# A helical minibinder against a sigma-70 ECF-like protein

The surface this binder covers is mainly one face of a long helix in an RNA polymerase sigma-70 ECF-like HTH domain-containing protein. It runs from an N-terminal loop, across aliphatic side chains and low-lying alanines, to a tyrosine set among polar residues. The binder has 68 residues, arranged as two helices joined by a loop.

Target sequence: MAKQKKPSIPPEIKSYIDEVAKKTAAAVSDAYKPLQQPQNAKAAFKNTEARLYALPVLKVKIKDDKEKIEELRTYGTPARSKSITRFSKSSTRMDPEEALEAIIKDKQACIESDQHEVDVLEEALEIIKPDPYYESVSGRYFEGLDNEAIAESLGCDATTVWRNRQRLIKSLSVRLYGTAAID

Starting binder: SEILRELDEYLEELIAELAREIRREWREYYKEIGQEYSKKMVEFIVKEAVIALRAVKRVIRRKVKALQ

Predicted starting complex, target first:
Amino acid sequence: MAKQKKPSIPPEIKSYIDEVAKKTAAAVSDAYKPLQQPQNAKAAFKNTEARLYALPVLKVKIKDDKEKIEELRTYGTPARSKSITRFSKSSTRMDPEEALEAIIKDKQACIESDQHEVDVLEEALEIIKPDPYYESVSGRYFEGLDNEAIAESLGCDATTVWRNRQRLIKSLSVRLYGTAAID
Amino acid sequence: SEILRELDEYLEELIAELAREIRREWREYYKEIGQEYSKKMVEFIVKEAVIALRAVKRVIRRKVKALQ
């Protein structure tokens, strides 16, 4: 046993932990940005960008929540919960199934709320999808591409990508926020 | 074990740091969108983020424990 060193968390594991935690905090925080009511066109524009950046993350969250519900229905039956049986001394601990269903119902409500935001954004995106520069939006916010990569794909220069993205985001912001998005 | 204790301390410090970062970022965000700072809303958001981060901590703890 003298040959075993006291273990410590390797730097690569700390870096992974930092990344996961930072992404989790940002995802939760960014989800509340669309709930703010912008008071001017600049704020509406920035809010629209934030909502687009969040869209792929929100879709993953919905998928994860659905998988969690399936896990709860498979493995969360009352006879399998160790923590519930430890607290109960008899079969009179009556509502493990009700507790499980309440948890599932709460997750379903979150899924519905998140799906509503996805539906709102995707409906608004349908307005701009026919535009020949739609990729200036989808490439930036959903794929993380810079202007030069998008420009190469579209056969134009990076300034054209940027200019048309600004125009399209403004169109989306008017769809999402109405007259608040107009100067 | 000692590695789980070190992990718990690291994660709690990280969660506290991220909570402070959220507060700073929301102060900036309210300035950007021209809205008056809402402490009530920001503290609610921080609470929600900490809850999610504690769920991540539980998952990481389980994985580390399973490796021992």
């Amino acid at each position: 046993m003298a040959k075993q060193k006291k273990p410590s968390i390797p730097p690569e594991i700390k870096s992974y932990i930092d990344e996961v935690a930072k992404k989790t905090a940002a995802a939760v925080s960014d989800a509340y940005k669309p709930l703010q009511q912008p008071q001017n066109a600049k704020a509406a524009f920035k809010n629209t960008e934030a909502r687009l950046y969040a869209l792929p993350v929100l879709k993953v969250k919905i998928k994860d929540d659905k998988e969690k519900i399936e896990e709860l229905r498979t493995y969360g039956t009352p006879a399998r919960s160790k923590s519930i049986t430890r607290f109960s001394k008899s079969s009179t601990r009556m509502d493990p199934e009700e507790a499980l269903e309440a948890i599932i119902k709460d997750k379903q409500a979150c899924i519905e709320s998140d799906q509503h935001e996805v539906d709102v954004l995707e409906e608004a995106l349908e307005i701009i999808k026919p535009d020949p520069y739609y990729e200036s939006v989808s490439g930036r916010y959903f794929e993380g591409l810079d202007n030069e990569a998008i420009a190469e794909s579209l056969g134009c220069d990076a300034t054209t990508v940027w200019r048309n993205r600004q125009r399209l985001i403004k169109s989306l912001s008017v769809r999402l926020y109405g007259t608040a998005a107009i100067d | 074990s000692e590695i789980l204790r070190e992990l718990d301390e690291y994660l709690e410090e990280l969660i506290a740091e991220l909570a402070r970062e959220i507060r700073r970022e929301w102060r900036e965000y309210y300035k950007e969108i021209g809205q008056e700072y809402s402490k009530k809303m920001v503290e609610f958001i921080v609470k929600e983020a900490v809850i999610a981060l504690r769920a991540v901590k539980r998952v990481i703890r389980r994985k580390v424990k399973a490796l021992q």

All structures and binding effects described here come from computation, not measurement. Each design is compared with its parent, the best design up to that point.

## Design 1: Q35→L + E36→P + F44→I

These substitutions are predicted to improve binding. In the binder's loop, Q35 lies against target Q39, whereas leucine meets target Q37. Position 36 has no persistent contact before or after, though proline may stiffen the turn. On the second helix, isoleucine keeps phenylalanine's contact with target Y32. The contributions cannot be separated, and all three pass into the new parent.

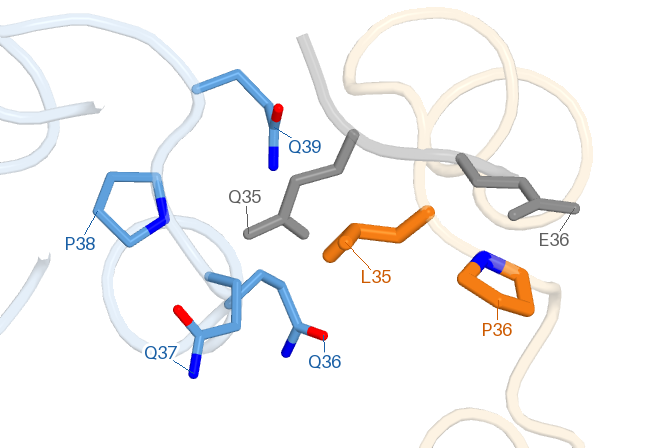
Q35→L + E36→P near target Q37 and Q39, with old side chains gray, new ones orange and target residues blue. Throughout, dashed lines are the polar contacts of just the one model drawn; the discussion ignores those that don't recur across predictions.

## Design 2: E6→Y + I33→L + L35→R

The design ranks lower than the parent, which stays in place. On the first helix, Y6 still touches target I9, and L33 reaches target Q37 as well as Q36. R35 trades packing against target Q37 for a hydrogen bond to the Q36 backbone. Binder Y10 and M41 lose target I17 and Y32, respectively, and that lost nonpolar packing may outweigh the new bond.

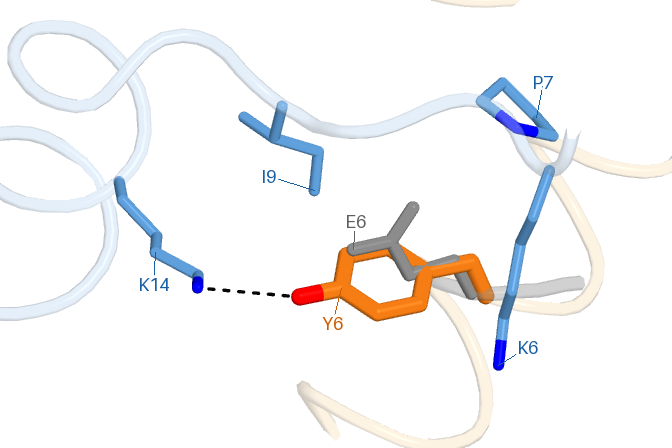
E6→Y beside target K6, P7, I9 and K14.

## Design 3: Y10→D + E48→D + I60→L

Predicted binding is essentially unchanged, so the parent is kept. Binder Y10 rests on target K14 and I17 and hydrogen-bonds to D18; aspartate replaces all this with a salt bridge to K14. On the second helix, D48 gains a hydrogen bond to target Y32, while L60 stays on target I17. New polar contacts may compensate for the missing ring.

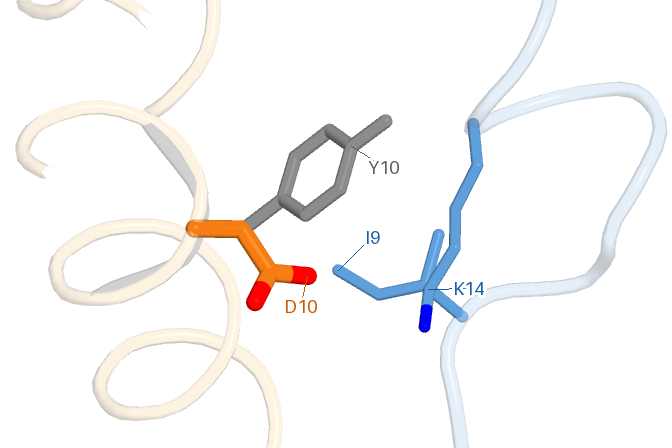
Y10→D with target I9 and K14.

## Design 4: E6→M + L14→M + I45→T

The calculation strongly disfavors this combination. M6 moves from target I9 to P7 and S8, and M14, also on the first helix, leaves target I17 and A21 for D18. On the second helix, T45 retains target S29 and Y32 but offers them less nonpolar surface. Poorer hydrophobic coverage is a plausible cause, though no substitution is tested alone.

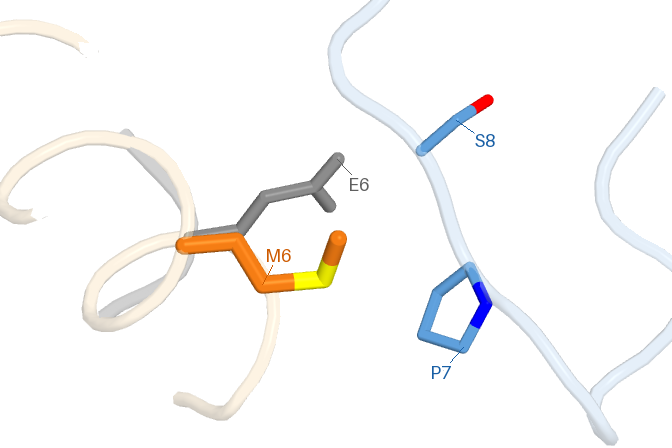
E6→M next to target P7 and S8.

## Design 5: E2→K + E6→K + W26→M + A49→V

By the model, this variant is far less likely to bind, and it cannot be placed reliably on the target. In the parent, W26 on the first helix hydrogen-bonds to target S29 and spreads across Y32, K33 and Q36. Methionine has neither the broad ring nor its NH donor. The new lysines, near the target's basic N-terminal region, and the added bulk facing target V28 could also contribute.

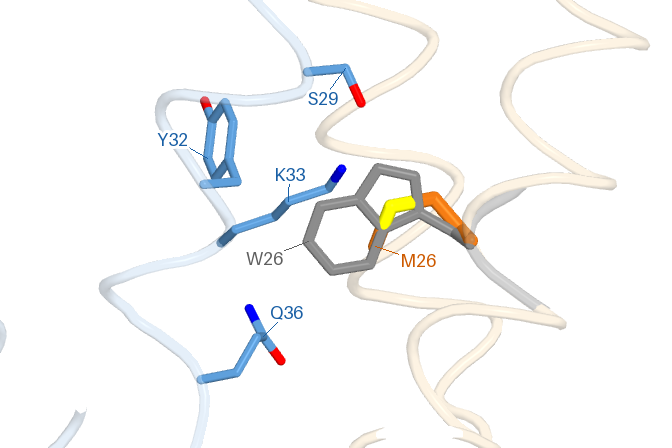
W26→M overlaid on the parent's pose, with target S29, Y32, K33 and Q36.

## Design 6: L7→I + L14→M + I60→M

These conservative exchanges are predicted to impair binding. I7 keeps target I9, and M60 adds target Y16 to its contact with I17. M14 again gives up target I17 and A21 for D18. Uncovering that nonpolar patch may be the cost, although gains elsewhere make the explanation incomplete.

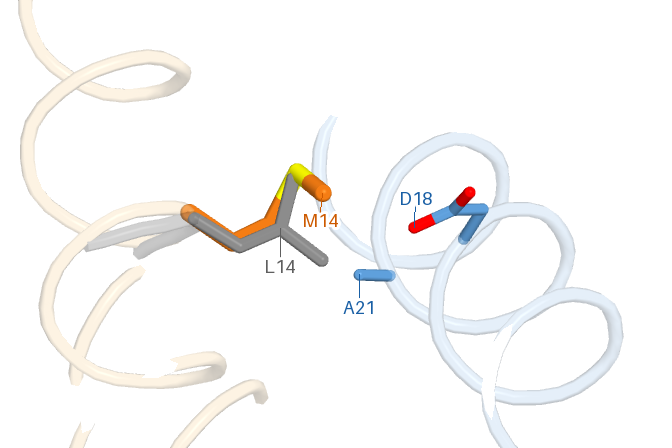
L14→M beside target D18 and A21.

## Design 7: L18→R + I45→M + V56→S

This design ranks far lower, and the binder shifts on the target. Midway along the first helix, R18 keeps target A21 and A25 but loses K22, whose positive charge may repel it. On the second, M45 holds target Y32 without S29, and the small, polar S56 loses valine's contact with target T24. New contacts near the binder's C terminus apparently do not compensate.

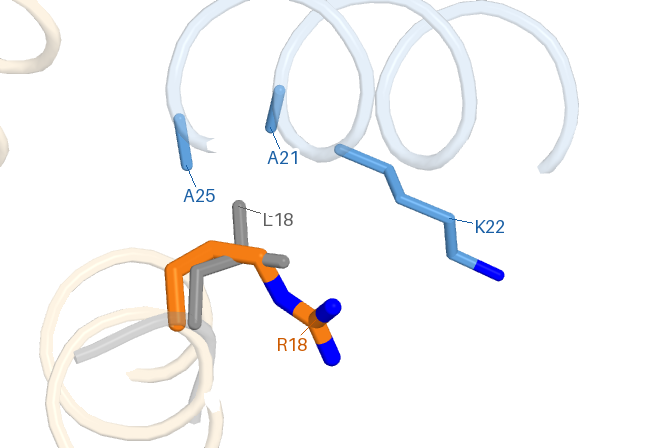
L18→R facing target A21, K22 and A25.

## Design 8: E2→D + I45→R + L53→T

Binding is predicted to be severely impaired. R45 adds hydrogen bonds to the target backbone at V28, S29 and A31, but brings a charge into a site that held a hydrocarbon. T53 keeps target A21 and loses T24, while position 2 remains free. The binder shifts and its W26 loses target K33 and Q36, suggesting that the new bonds come at the expense of fit.

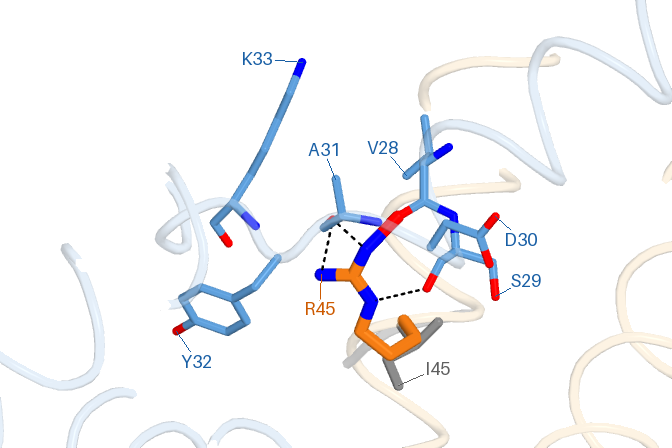
I45→R along target residues V28 to K33.

## Design 9: E6→K + Y10→F + W26→M

The variant is heavily disfavored by the calculation, which finds no dependable bound arrangement. Judging from the parent, it removes two hydrogen-bonding groups from the first helix: the Y10 hydroxyl that meets target D18 and the W26 ring NH that meets target S29. Either loss, or the charge reversal beside target I9, may matter.

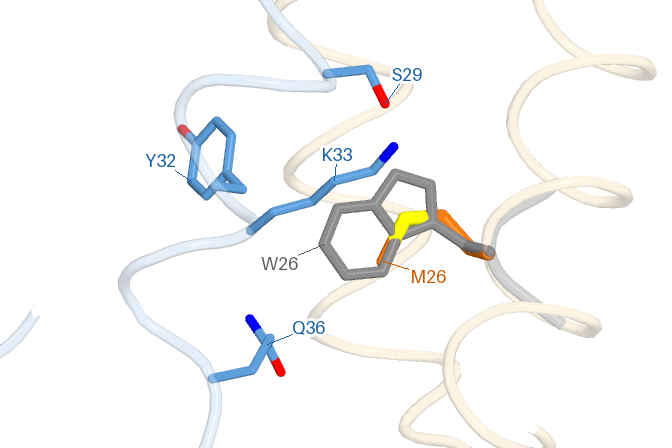
W26→M set into the parent's pose near target S29, Y32, K33 and Q36.

## Design 10: E6→M + Y10→M + W26→A + I45→L

The model rates this design much less likely to bind and leaves its position uncertain. Alanine cannot span the target surface from S29 to Q36 as tryptophan does, and M10 lacks the hydroxyl for target D18. M6 and L45 also alter side chains that meet target I9 and Y32, respectively. Hydrophobicity alone seems a poor replacement for shape.

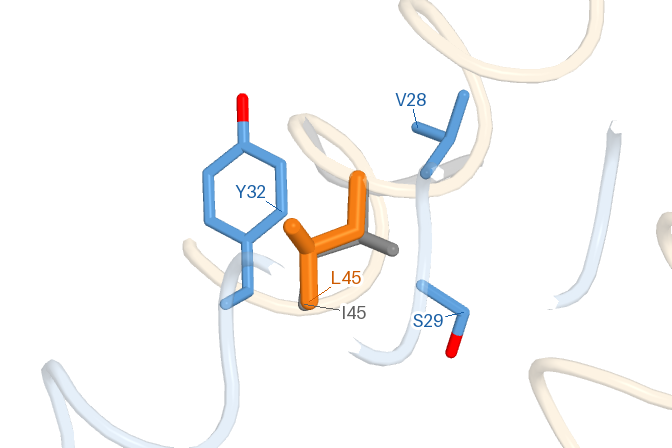
I45→L on the parent's pose, with target V28, S29 and Y32.

## Design 11: Y10→R + W26→T + A52→R + V56→L

This set ranks far below the parent and yields no trustworthy complex. The aromatic rings at binder positions 10 and 26 are both gone. On the second helix, A52 only grazes target T24 and V28, and V56 rests on T24, so larger replacements might also crowd that surface.

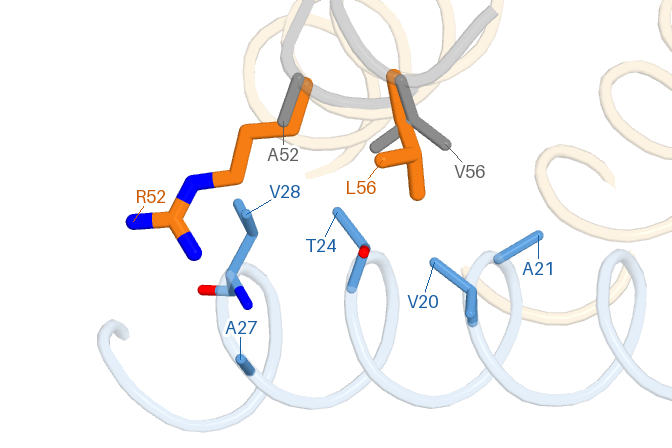
A52→R + V56→L on the parent's pose, opposite target V20, T24 and V28.

## Design 12: E2→K + I44→Q + A49→L

The calculation disfavors these substitutions. K2 brings a positive charge close to target K6, and Q44 only brushes the target Y32 ring that isoleucine covers. Position 49 moves from target V28 to A25 as the binder shifts. Repulsion and reduced packing are both plausible penalties.

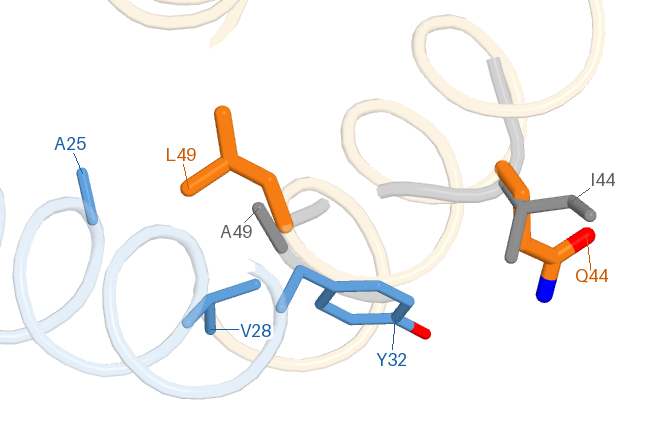
A49→L + I44→Q with target A25, V28 and Y32.

## Design 13: W26→M + V46→L + E48→D

A large loss of binding is predicted, with no well-defined placement. In the parent, V46 has no lasting target contact and E48 only skims target V28 and Y32. Since E48→D is tolerated in design 3, suspicion falls chiefly on removing the tryptophan's packing and hydrogen bond.

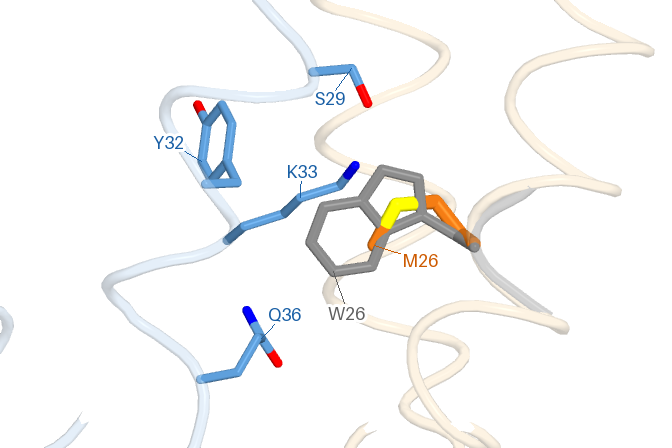
W26→M superimposed on the parent's pose beside target S29, Y32, K33 and Q36.

## Design 14: I33→E + A49→F + R54→Y

This design ranks higher and becomes the parent. Where A49 touches target V28, phenylalanine lies over target T24 and A25, whose small side chains plausibly leave room for a ring. E33 gives up target Q36 for a glancing contact with Q37, and position 54 stays off the interface. Binder I22 takes over target A25 from binder L18. F49 is an attractive explanation, but its effect is not isolated.

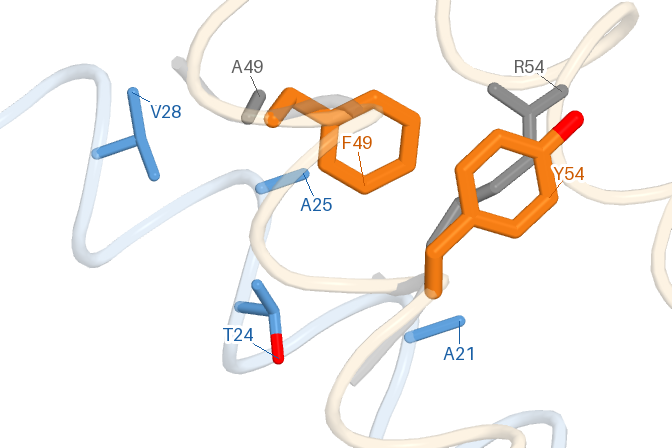
A49→F + R54→Y, shown with target A21, T24, A25 and V28.

## Design 15: L11→V + L14→M + E25→D + S38→D

The calculation favors this combination, and all four substitutions are carried forward. V11 settles against target I17, which L11 scarcely reaches. M14 moves from target I17 to D18 but this time retains A21. Neither aspartate makes steady contact. Unlike in designs 4 and 6, methionine has a valine neighbor covering the site it vacates, which may explain the different result.

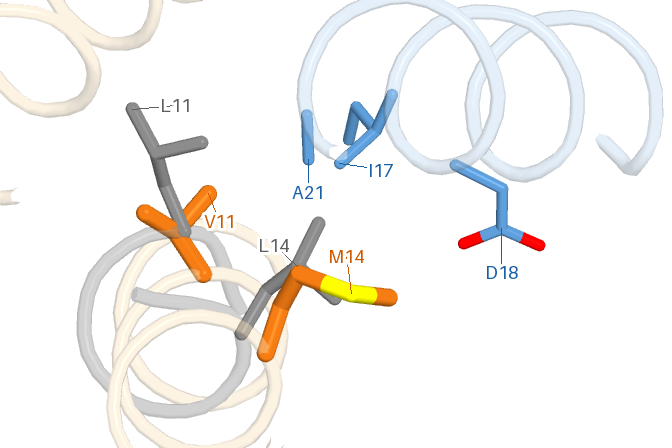
L14→M + L11→V against target I17, D18 and A21.

## Design 16: Y10→F + W26→M + P36→E

By the model, binding becomes much less likely, and no reliable geometry emerges. The groups that hydrogen-bond to target D18 and S29 are again removed. In this parent, P36 also lies against target R51 and E117, so glutamate could loosen the loop while placing like charges together at E117.

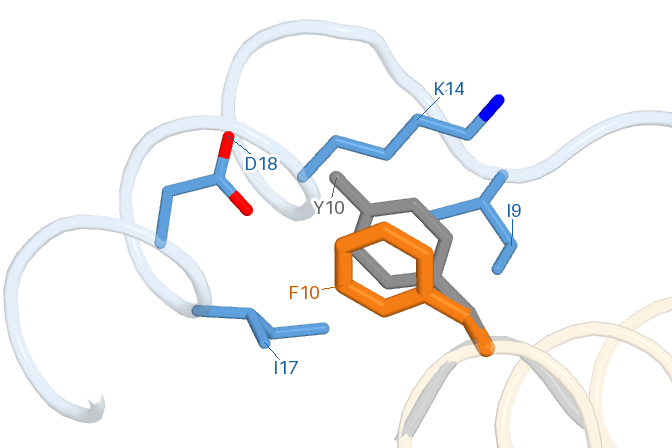
Y10→F on the parent's pose, among target I9, K14, I17 and D18.

## Design 17: Y10→F + L35→K + I45→N

The design ranks far lower, with contacts too uncertain to read. In the parent, L35 nestles against target Q36 and Y177, and I45 against target Y32. Making both polar while deleting the Y10 hydroxyl may weaken several separate patches. Keeping binder W26 is evidently not sufficient.

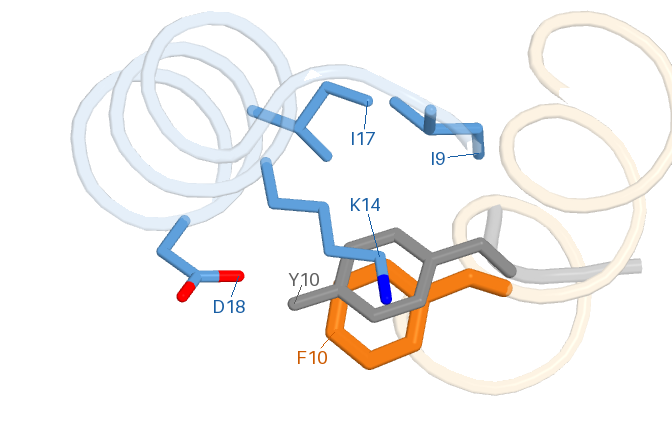
Y10→F overlaid on the parent's pose near target I9, K14, I17 and D18.

## Design 18: Y30→F + K39→E + I44→F

These substitutions are predicted to impair binding greatly, leaving the complex unresolved. F30, late in the first helix, cannot make tyrosine's hydrogen bond to target Q36. K39 has no steady target contact, and F44 restores the starting residue beside target Y32. The missing hydroxyl may matter, but the contacts do not fully explain so large an effect.

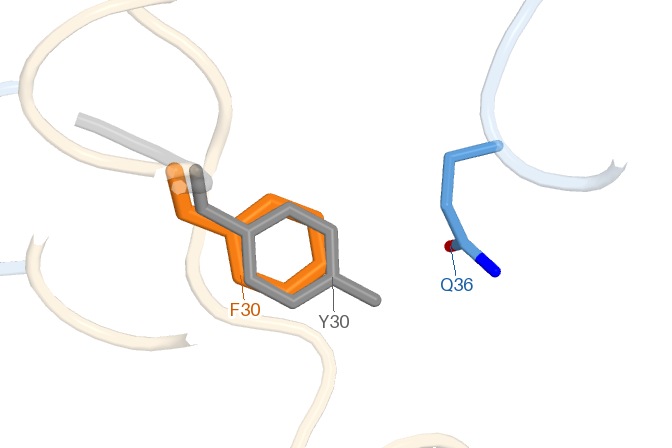
Y30→F on the parent's pose beside target Q36.

## What the target asks of a binder

Design 15 is the best overall. It ranks far above the start, has a confidently predicted interface, and carries L11→V + L14→M + E25→D + I33→E + Q35→L + E36→P + S38→D + F44→I + A49→F + R54→Y.

Final binder: SEILRELDEYVEEMIAELAREIRRDWREYYKEEGLPYDKKMVEIIVKEFVIALYAVKRVIRRKVKALQ

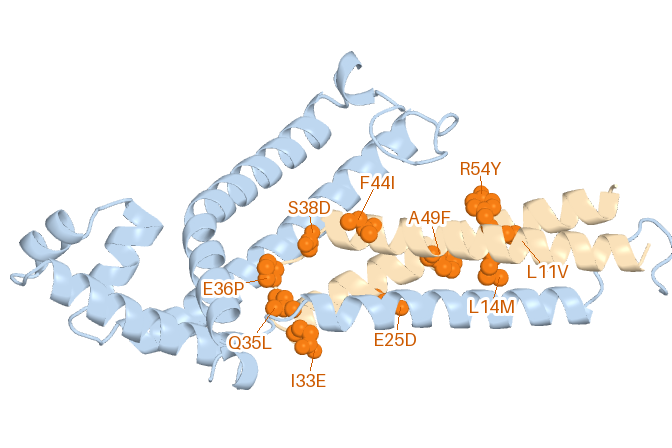
The final complex, with the target pale blue, the binder pale orange and side chains that differ from the start as orange spheres.

The predictions favor a continuous nonpolar stripe along the target helix. Binder V11 and I60 cover target I17, binder M14, L18 and L53 surround target A21, and binder F49 lies over target T24 and A25. Farther along, binder M41, I44 and I45 gather around target Y32. Beside them, binder W26 supplies both a broad ring and a hydrogen bond to target S29. Every design replacing W26 or I45 ranks far lower, although always with other substitutions present.

At the edges, the favored design uses L35 and P36 in its loop and directs the hydroxyls of Y10 and Y30 to target D18 and Q36, respectively. Position 10 also tolerates, in one combination, an aspartate paired with target K14. The predictions argue against shrinking W26, putting polar or charged groups into the nonpolar stripe, and adding positive charge near the target's N-terminal lysines. They give little reward to extra hydrogen bonds when packing is lost along the way.